# Shaping an antibody interface against a BRD2 bromodomain

The target is the bromodomain of human Bromodomain-containing protein 2 (BRD2).

Target sequence: GKLSEQLKHCNGILKELLSKKHAAYAWPFYKPVDASALGLHDYHDIIKHPMDLSTVKRKMENRDYRDAQEFAADVRLMFSNCYKYNPPDHDVVAMARKLQDVFEFRYAKM

Starting antibody Fv, numbered sequentially along each chain: VH: QITLKESGPTLVKPTQTLTLTCTFSGFSLSTNIVVVSWIRQPPGKALEWLASIRTFDGKSYNPSLKSRLTVTKDTSKNQVVLTMTNMDPVDTATYYCARTKNLALAYWGQGTLVTVSS VL: DIQMTQSPSSLSTSVGDRVTITCRASQDISNLLAWYQQKPGKAPKLLIYDASKLQSGVASRFSGSGSGTDFTFTISSLQPEDVATYFCQQSLSTLITFGQGTKLEIK

All structures and outcomes here are computed, so better and worse describe predicted interfaces and not measured affinities.

## The heavy-chain loops at Trp27 and Asp91

Step 1 applies H:p.Val35Thr/H:p.Asn102Ser/L:p.Ser93Asn, where H: and L: mark the antibody's heavy and light chains and target residues carry no prefix. The design ranks worse than the baseline, the best design so far, which here is the starting Fv. H:Val35 packs against Trp27, whereas threonine only grazes it. The backbone hydrogen bond from H:102 to Asp91 disappears, and neighbouring H:Lys101 loses both its salt bridge to Asp91 and its hydrogen bond to the Asp89 backbone. H:Lys101 is itself unchanged, so the swaps have effects beyond their own positions. The faint contacts of L:Asn93 probably cannot repay these polar losses.

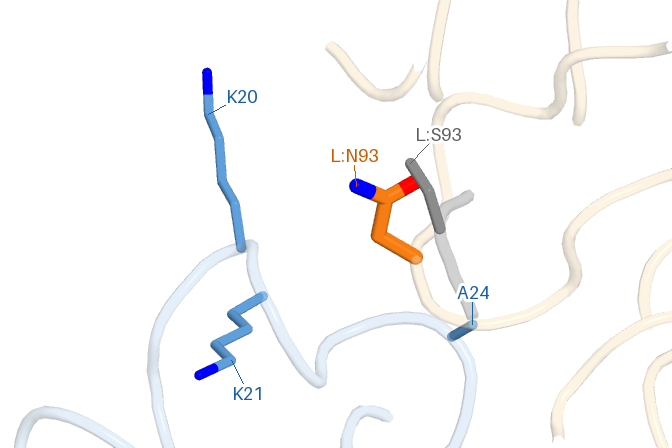
L:p.Ser93Asn is shown near Lys20, Lys21 and Ala24, with the old side chain gray, the new one orange and target residues blue. These views use one predicted model apiece and draw its polar contacts as dashes; only those that persist from model to model count as bonds in the text.

With H:p.Val35Ile/H:p.Phe56Leu/L:p.Thr94Phe in step 2, the modelled interface deteriorates slightly. H:Ile35 stays against Trp27, H:Leu56 adds Pro28 to its partners Trp27 and Leu38, and L:Phe94 trades Ala24 for Trp27. Elsewhere, L:Leu92 reaches Lys21, while H:Thr55 leaves Trp27 and L:Leu32 leaves Lys98. These mixed changes offer no clear cause.

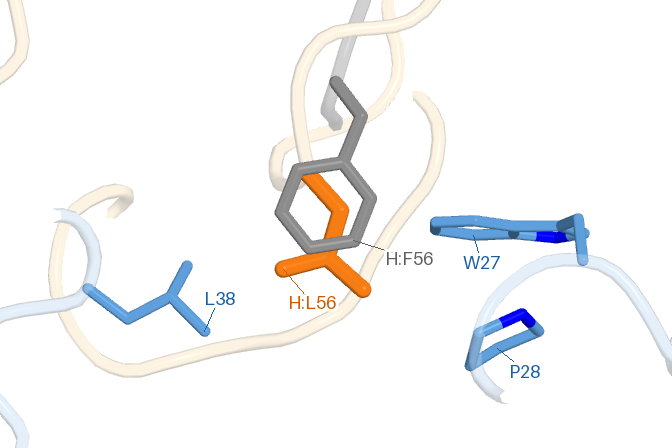
H:p.Phe56Leu is shown with Trp27, Pro28 and Leu38.

Step 3, H:p.Thr100Arg/H:p.Lys101Asn/L:p.Thr94Ile, ranks far worse. No reliable pose emerges, so only the old contacts can be read. In CDR-H3, neutral asparagine cannot replace the salt bridge from H:Lys101 to Asp91, and an arginine one position earlier may be badly placed to take over.

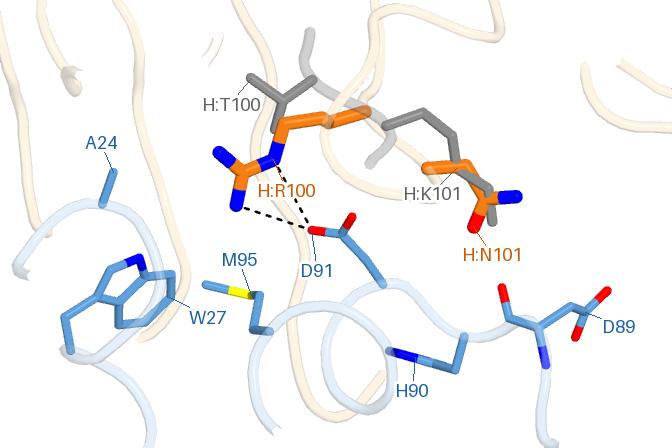
H:p.Thr100Arg/H:p.Lys101Asn appears among target residues including Asp89, His90 and Asp91.

Step 4 makes H:p.Val34Ile/H:p.Thr55Met/L:p.Ser93Tyr, and the modelled interface deteriorates sharply. In the baseline, H:Thr55 rests on Trp27, H:Val34 brushes the same ring, and L:Ser93 just reaches Ala24. All the replacements are larger, which suggests crowding, although the new pose is too uncertain to show it.

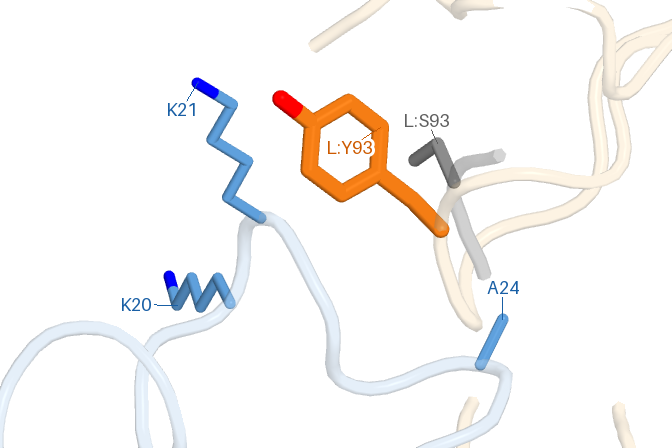
L:p.Ser93Tyr is drawn with Lys20, Lys21 and Ala24.

H:p.Ile33Leu/H:p.Phe56Tyr/H:p.Thr100Val/H:p.Lys101Arg, in step 5, ranks worse. The swaps look conservative, but they alter both the hydrophobic cover of Trp27, at H:33 and H:56, and the loop facing Asp91. The antibody cannot be placed with confidence, and no single swap can be blamed.

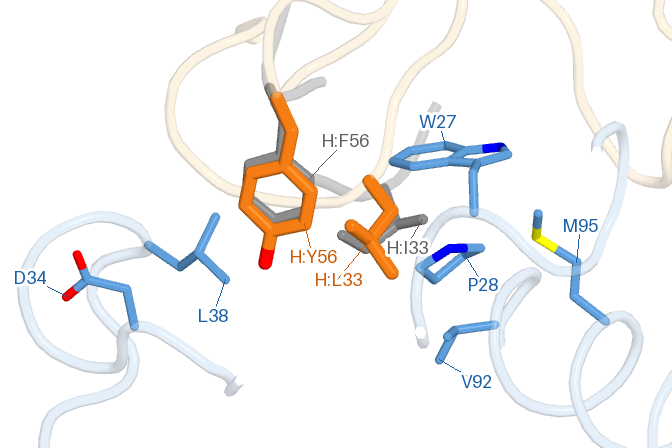
H:p.Ile33Leu/H:p.Phe56Tyr appears with target residues including Trp27, Pro28, Leu38 and Val92.

In step 6, H:p.Ile33Leu/H:p.Lys101Arg/L:p.Thr94Leu makes the modelled interface deteriorate. H:Leu33 keeps Trp27 and Val92 but loses Pro28. H:Arg101 preserves the Asp91 salt bridge without the bond to Asp89, and L:Leu94 covers Ala23 and Ala24 as threonine does. The lost contacts alone do not establish why the design falls behind.

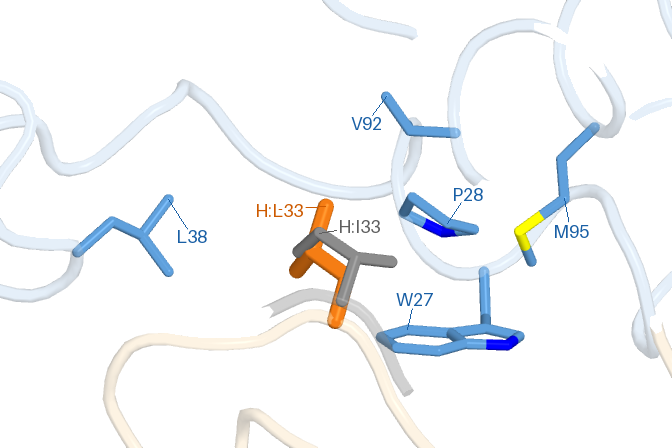
H:p.Ile33Leu is shown with Trp27, Pro28, Leu38, Val92 and Met95.

## The light-chain loops at Ala24 and Lys98

Step 7 introduces H:p.Thr55Met/H:p.Lys101Ser/L:p.Ser91Arg/L:p.Thr94Met and ranks far worse. Serine at H:101 removes the charge that pairs with Asp91, while longer side chains replace small ones beside Trp27, Ala23 and Ala24. Lost charge pairing and added bulk are both plausible causes, but there is no dependable pose to separate them.

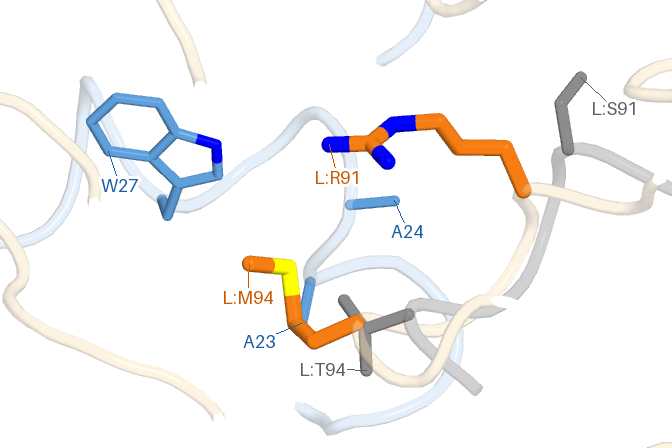
L:p.Ser91Arg/L:p.Thr94Met is drawn with Ala23, Ala24 and Trp27.

Under H:p.Ser30Met/H:p.Thr55Trp/H:p.Leu103Phe/L:p.Asp50Tyr, step 8, the modelled interface deteriorates greatly. Tyrosine cannot reproduce the salt bridge between L:Asp50 and Lys98. Large rings also replace H:Leu103, which lies against Tyr25, Met95 and Lys98, and H:Thr55 beside Trp27. They may not fit there, though the resulting pose is unreliable.

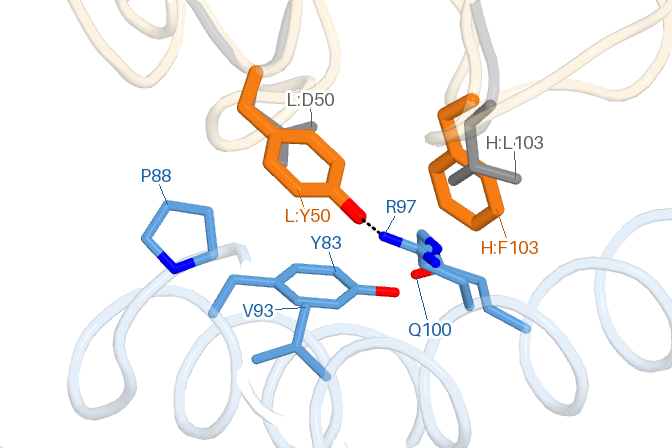
H:p.Leu103Phe/L:p.Asp50Tyr is shown with Tyr83, Pro88, Val93, Arg97 and Gln100, the old binder laid onto the new pose.

Step 9 applies H:p.Arg54Asn/L:p.Thr94Phe/L:p.Leu95Ser, which ranks far better and becomes the baseline. H:Asn54 still meets Trp27, now with a shorter, uncharged side chain. In CDR-L3, L:Phe94 keeps Ala23 and Ala24 and extends to Trp27, a largely nonpolar surface suited to an aromatic ring. H:Phe56 gains Pro28, while H:Thr55 releases Trp27 and L:Leu32 eases off Lys98.

Neither residue at L:95 makes steady contact with the target, so any effect there is presumably indirect. Because L:Phe94 also occurs in the slightly worse design of step 2, the gain must be credited to the combination.

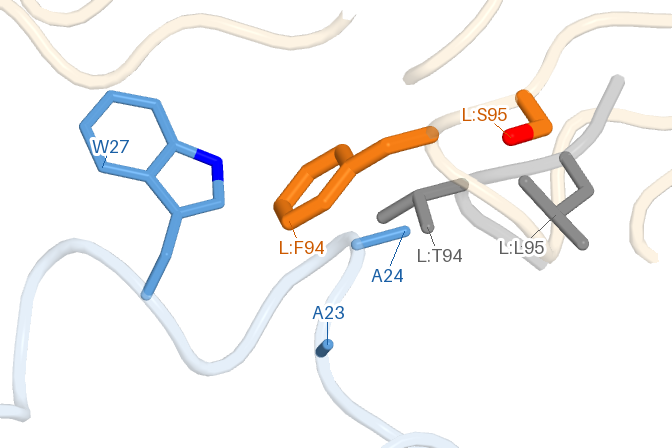
L:p.Thr94Phe/L:p.Leu95Ser appears with Ala23, Ala24 and Trp27.

Step 10, H:p.Phe56Val/H:p.Lys101Arg/L:p.Phe94Ile, ranks about the same and is not carried forward. The smaller H:Val56 holds Trp27 but gives up Pro28 and Leu38, L:Ile94 settles against Lys20 and Ala23, and H:Arg101 keeps the Asp91 salt bridge without the Asp89 bond. New packing may compensate: H:Thr31 on Leu38, H:Ile33 on His90 and H:Thr55 on Trp27.

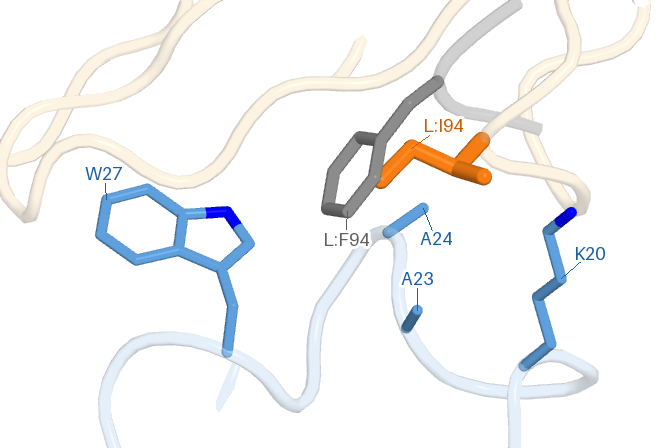
L:p.Phe94Ile is shown with Lys20, Ala23, Ala24 and Trp27.

## CDR-H1 and the surrounding loops

H:p.Ile33Leu/H:p.Asn102Ser/L:p.Ser52Thr/L:p.Ser93Asn leaves the ranking essentially unchanged in step 11, so the baseline stays. H:Ser102 retains the hydrogen bond to Asp91, which uses the antibody backbone and so need not depend on asparagine. L:Asn93 reaches Lys20 and Lys21, and L:Asn31 bonds to Lys98, while L:Thr52 has no steady partner. In exchange, H:Leu33 loses Pro28, H:Lys101 loses Asp89, and L:Phe94 withdraws from Ala24 and Trp27.

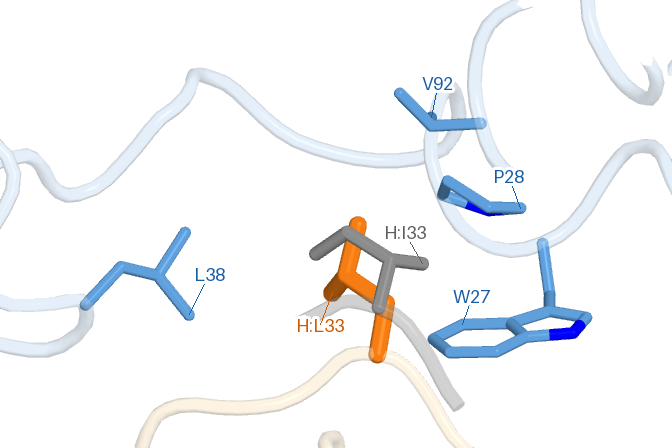
H:p.Ile33Leu is drawn with Trp27, Pro28, Leu38 and Val92.

Step 12 makes H:p.Thr31Trp/L:p.Asn31Glu/L:p.Leu32Trp, and the modelled interface deteriorates severely. Both tryptophans turn glancing contacts into packing: H:Trp31 covers Leu38 and Gly39 and bonds to the Leu38 backbone, while L:Trp32 covers Tyr25 and Lys98. H:Arg99 even gains a salt bridge to Asp91. However, H:Asn102 loses its backbone bond to Asp91, and L:Glu31 finds no steady partner. The bulky rings may shift CDR-H3 out of position; whatever the cause, added contacts do not guarantee a higher rank.

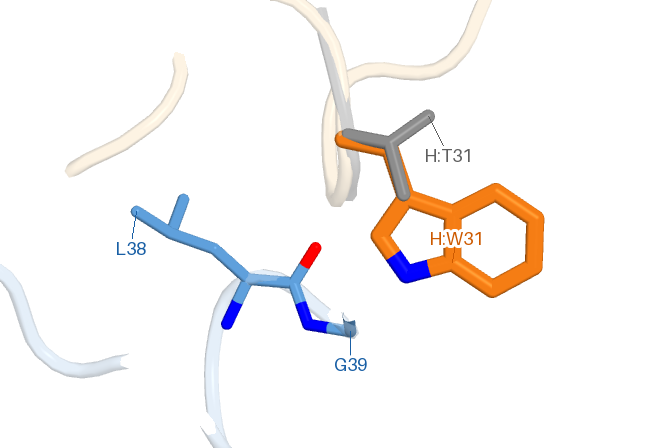
H:p.Thr31Trp appears beside Leu38 and Gly39.

On its own in step 13, H:p.Ile33Leu ranks about level with the baseline and is not kept. Moving the side-chain branch preserves packing on Trp27 and Val92 but gives up Pro28. H:Phe56 loses Leu38 and H:Lys101 loses Asp89, while H:Thr31, H:Thr55 and L:Leu32 close onto Leu38, Trp27 and Lys98, respectively. Either aliphatic isomer seems to serve, and the Asp89 bond appears dispensable.

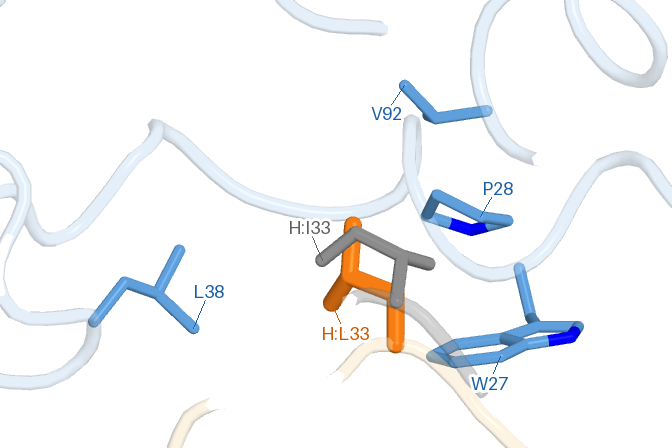
H:p.Ile33Leu is shown among Trp27, Pro28, Leu38 and Val92.

With H:p.Ile33Leu/H:p.Asn102Ser/L:p.Ser91Asp/L:p.Ser93Asn in step 14, the modelled interface improves, and all four swaps enter the baseline. H:Leu33 holds Trp27 and Val92, H:Ser102 keeps the backbone bond to target Asp91, and L:Asn93 meets Lys20. The Asp89 bond again disappears, as does the packing of L:Phe94 on Ala24 and Trp27.

This design differs from that of step 11 only in carrying L:p.Ser91Asp and lacking L:p.Ser52Thr, which points toward the aspartate. Yet L:Asp91, like serine, merely skims Ala24, so its contacts do not explain the gain. An effect on loop shape or longer-range electrostatics is possible.

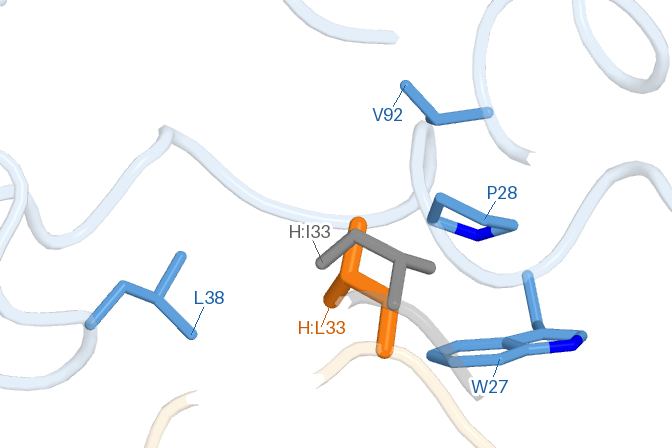
H:p.Ile33Leu appears with Trp27, Pro28, Leu38 and Val92.

Step 15, the single swap H:p.Val35Thr, ranks slightly better and is carried forward. Replacing a methyl group with a hydroxyl loosens the contact with Trp27, but L:Asn93 gains a backbone-to-backbone hydrogen bond with Lys21 and L:Phe94 recovers Ala24. The benefit may come from a small resettling of CDR-L3. The same swap is part of step 1, showing that a poorly ranked combination can contain a change that helps in another background.

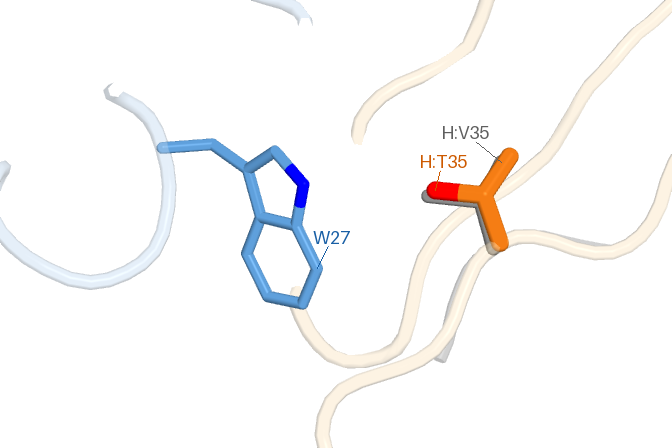
H:p.Val35Thr is drawn beside Trp27.

Step 16 applies H:p.Thr55Trp/H:p.Phe56Tyr/H:p.Ser102Lys/L:p.Asp91Phe and ranks far worse. The swaps enlarge the CDR-H2 residues against Trp27, put a long side chain where the backbone bonds to target Asp91, and replace the light-chain aspartate with a nonpolar ring. Crowding is a reasonable guess, but no trustworthy pose confirms it.

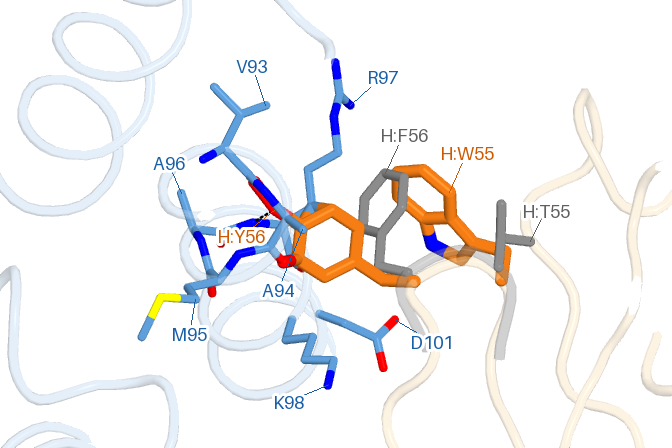
H:p.Thr55Trp/H:p.Phe56Tyr is shown with Val93 through Lys98 and Asp101, the old binder laid onto the new pose.

## The whole interface

The best design is that of step 15, which ranks far better than the start and has a confidently predicted interface. It carries H:p.Ile33Leu/H:p.Val35Thr/H:p.Arg54Asn/H:p.Asn102Ser and L:p.Ser91Asp/L:p.Ser93Asn/L:p.Thr94Phe/L:p.Leu95Ser.

Final sequence: VH: QITLKESGPTLVKPTQTLTLTCTFSGFSLSTNLVTVSWIRQPPGKALEWLASINTFDGKSYNPSLKSRLTVTKDTSKNQVVLTMTNMDPVDTATYYCARTKSLALAYWGQGTLVTVSS VL: DIQMTQSPSSLSTSVGDRVTITCRASQDISNLLAWYQQKPGKAPKLLIYDASKLQSGVASRFSGSGSGTDFTFTISSLQPEDVATYFCQQDLNFSITFGQGTKLEIK

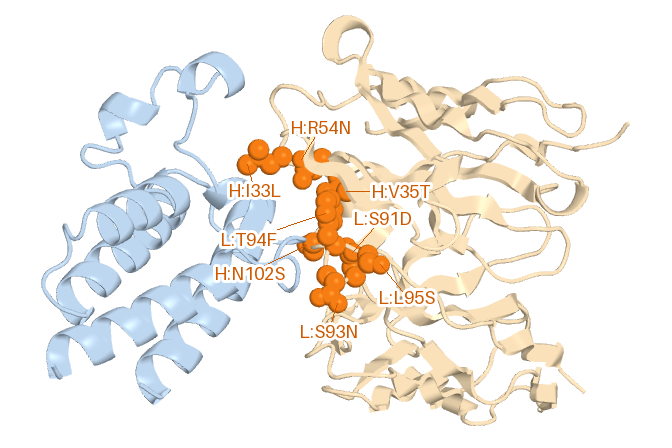
The final complex shows the target in pale blue and the binder in pale orange, with side chains that differ from the start as orange spheres.

The predictions favor a close fit around Trp27, with an aliphatic residue at H:33, a hydrophobic one at H:56, and compact polar residues at H:35, H:54 and H:55. H:Thr31 extends this patch to Leu38. At target Asp91, they favor a positive side chain at H:101 and an intact backbone hydrogen bond from H:102. Tyr25 and Lys98 are covered by leucines at H:103 and L:32, with L:Asp50 pairing with the lysine's charge. Along Lys21, Ala23 and Ala24, the preferred CDR-L3 presents L:Asn93 and L:Phe94, accompanied by L:Asp91 and L:Ser95.

The predictions disfavor designs that lose the salt bridge or backbone bond to target Asp91, place methionine or tryptophan at H:55, or put tryptophans at both H:31 and L:32. Each of these warnings comes from combined swaps, so none fixes the cost of an individual residue.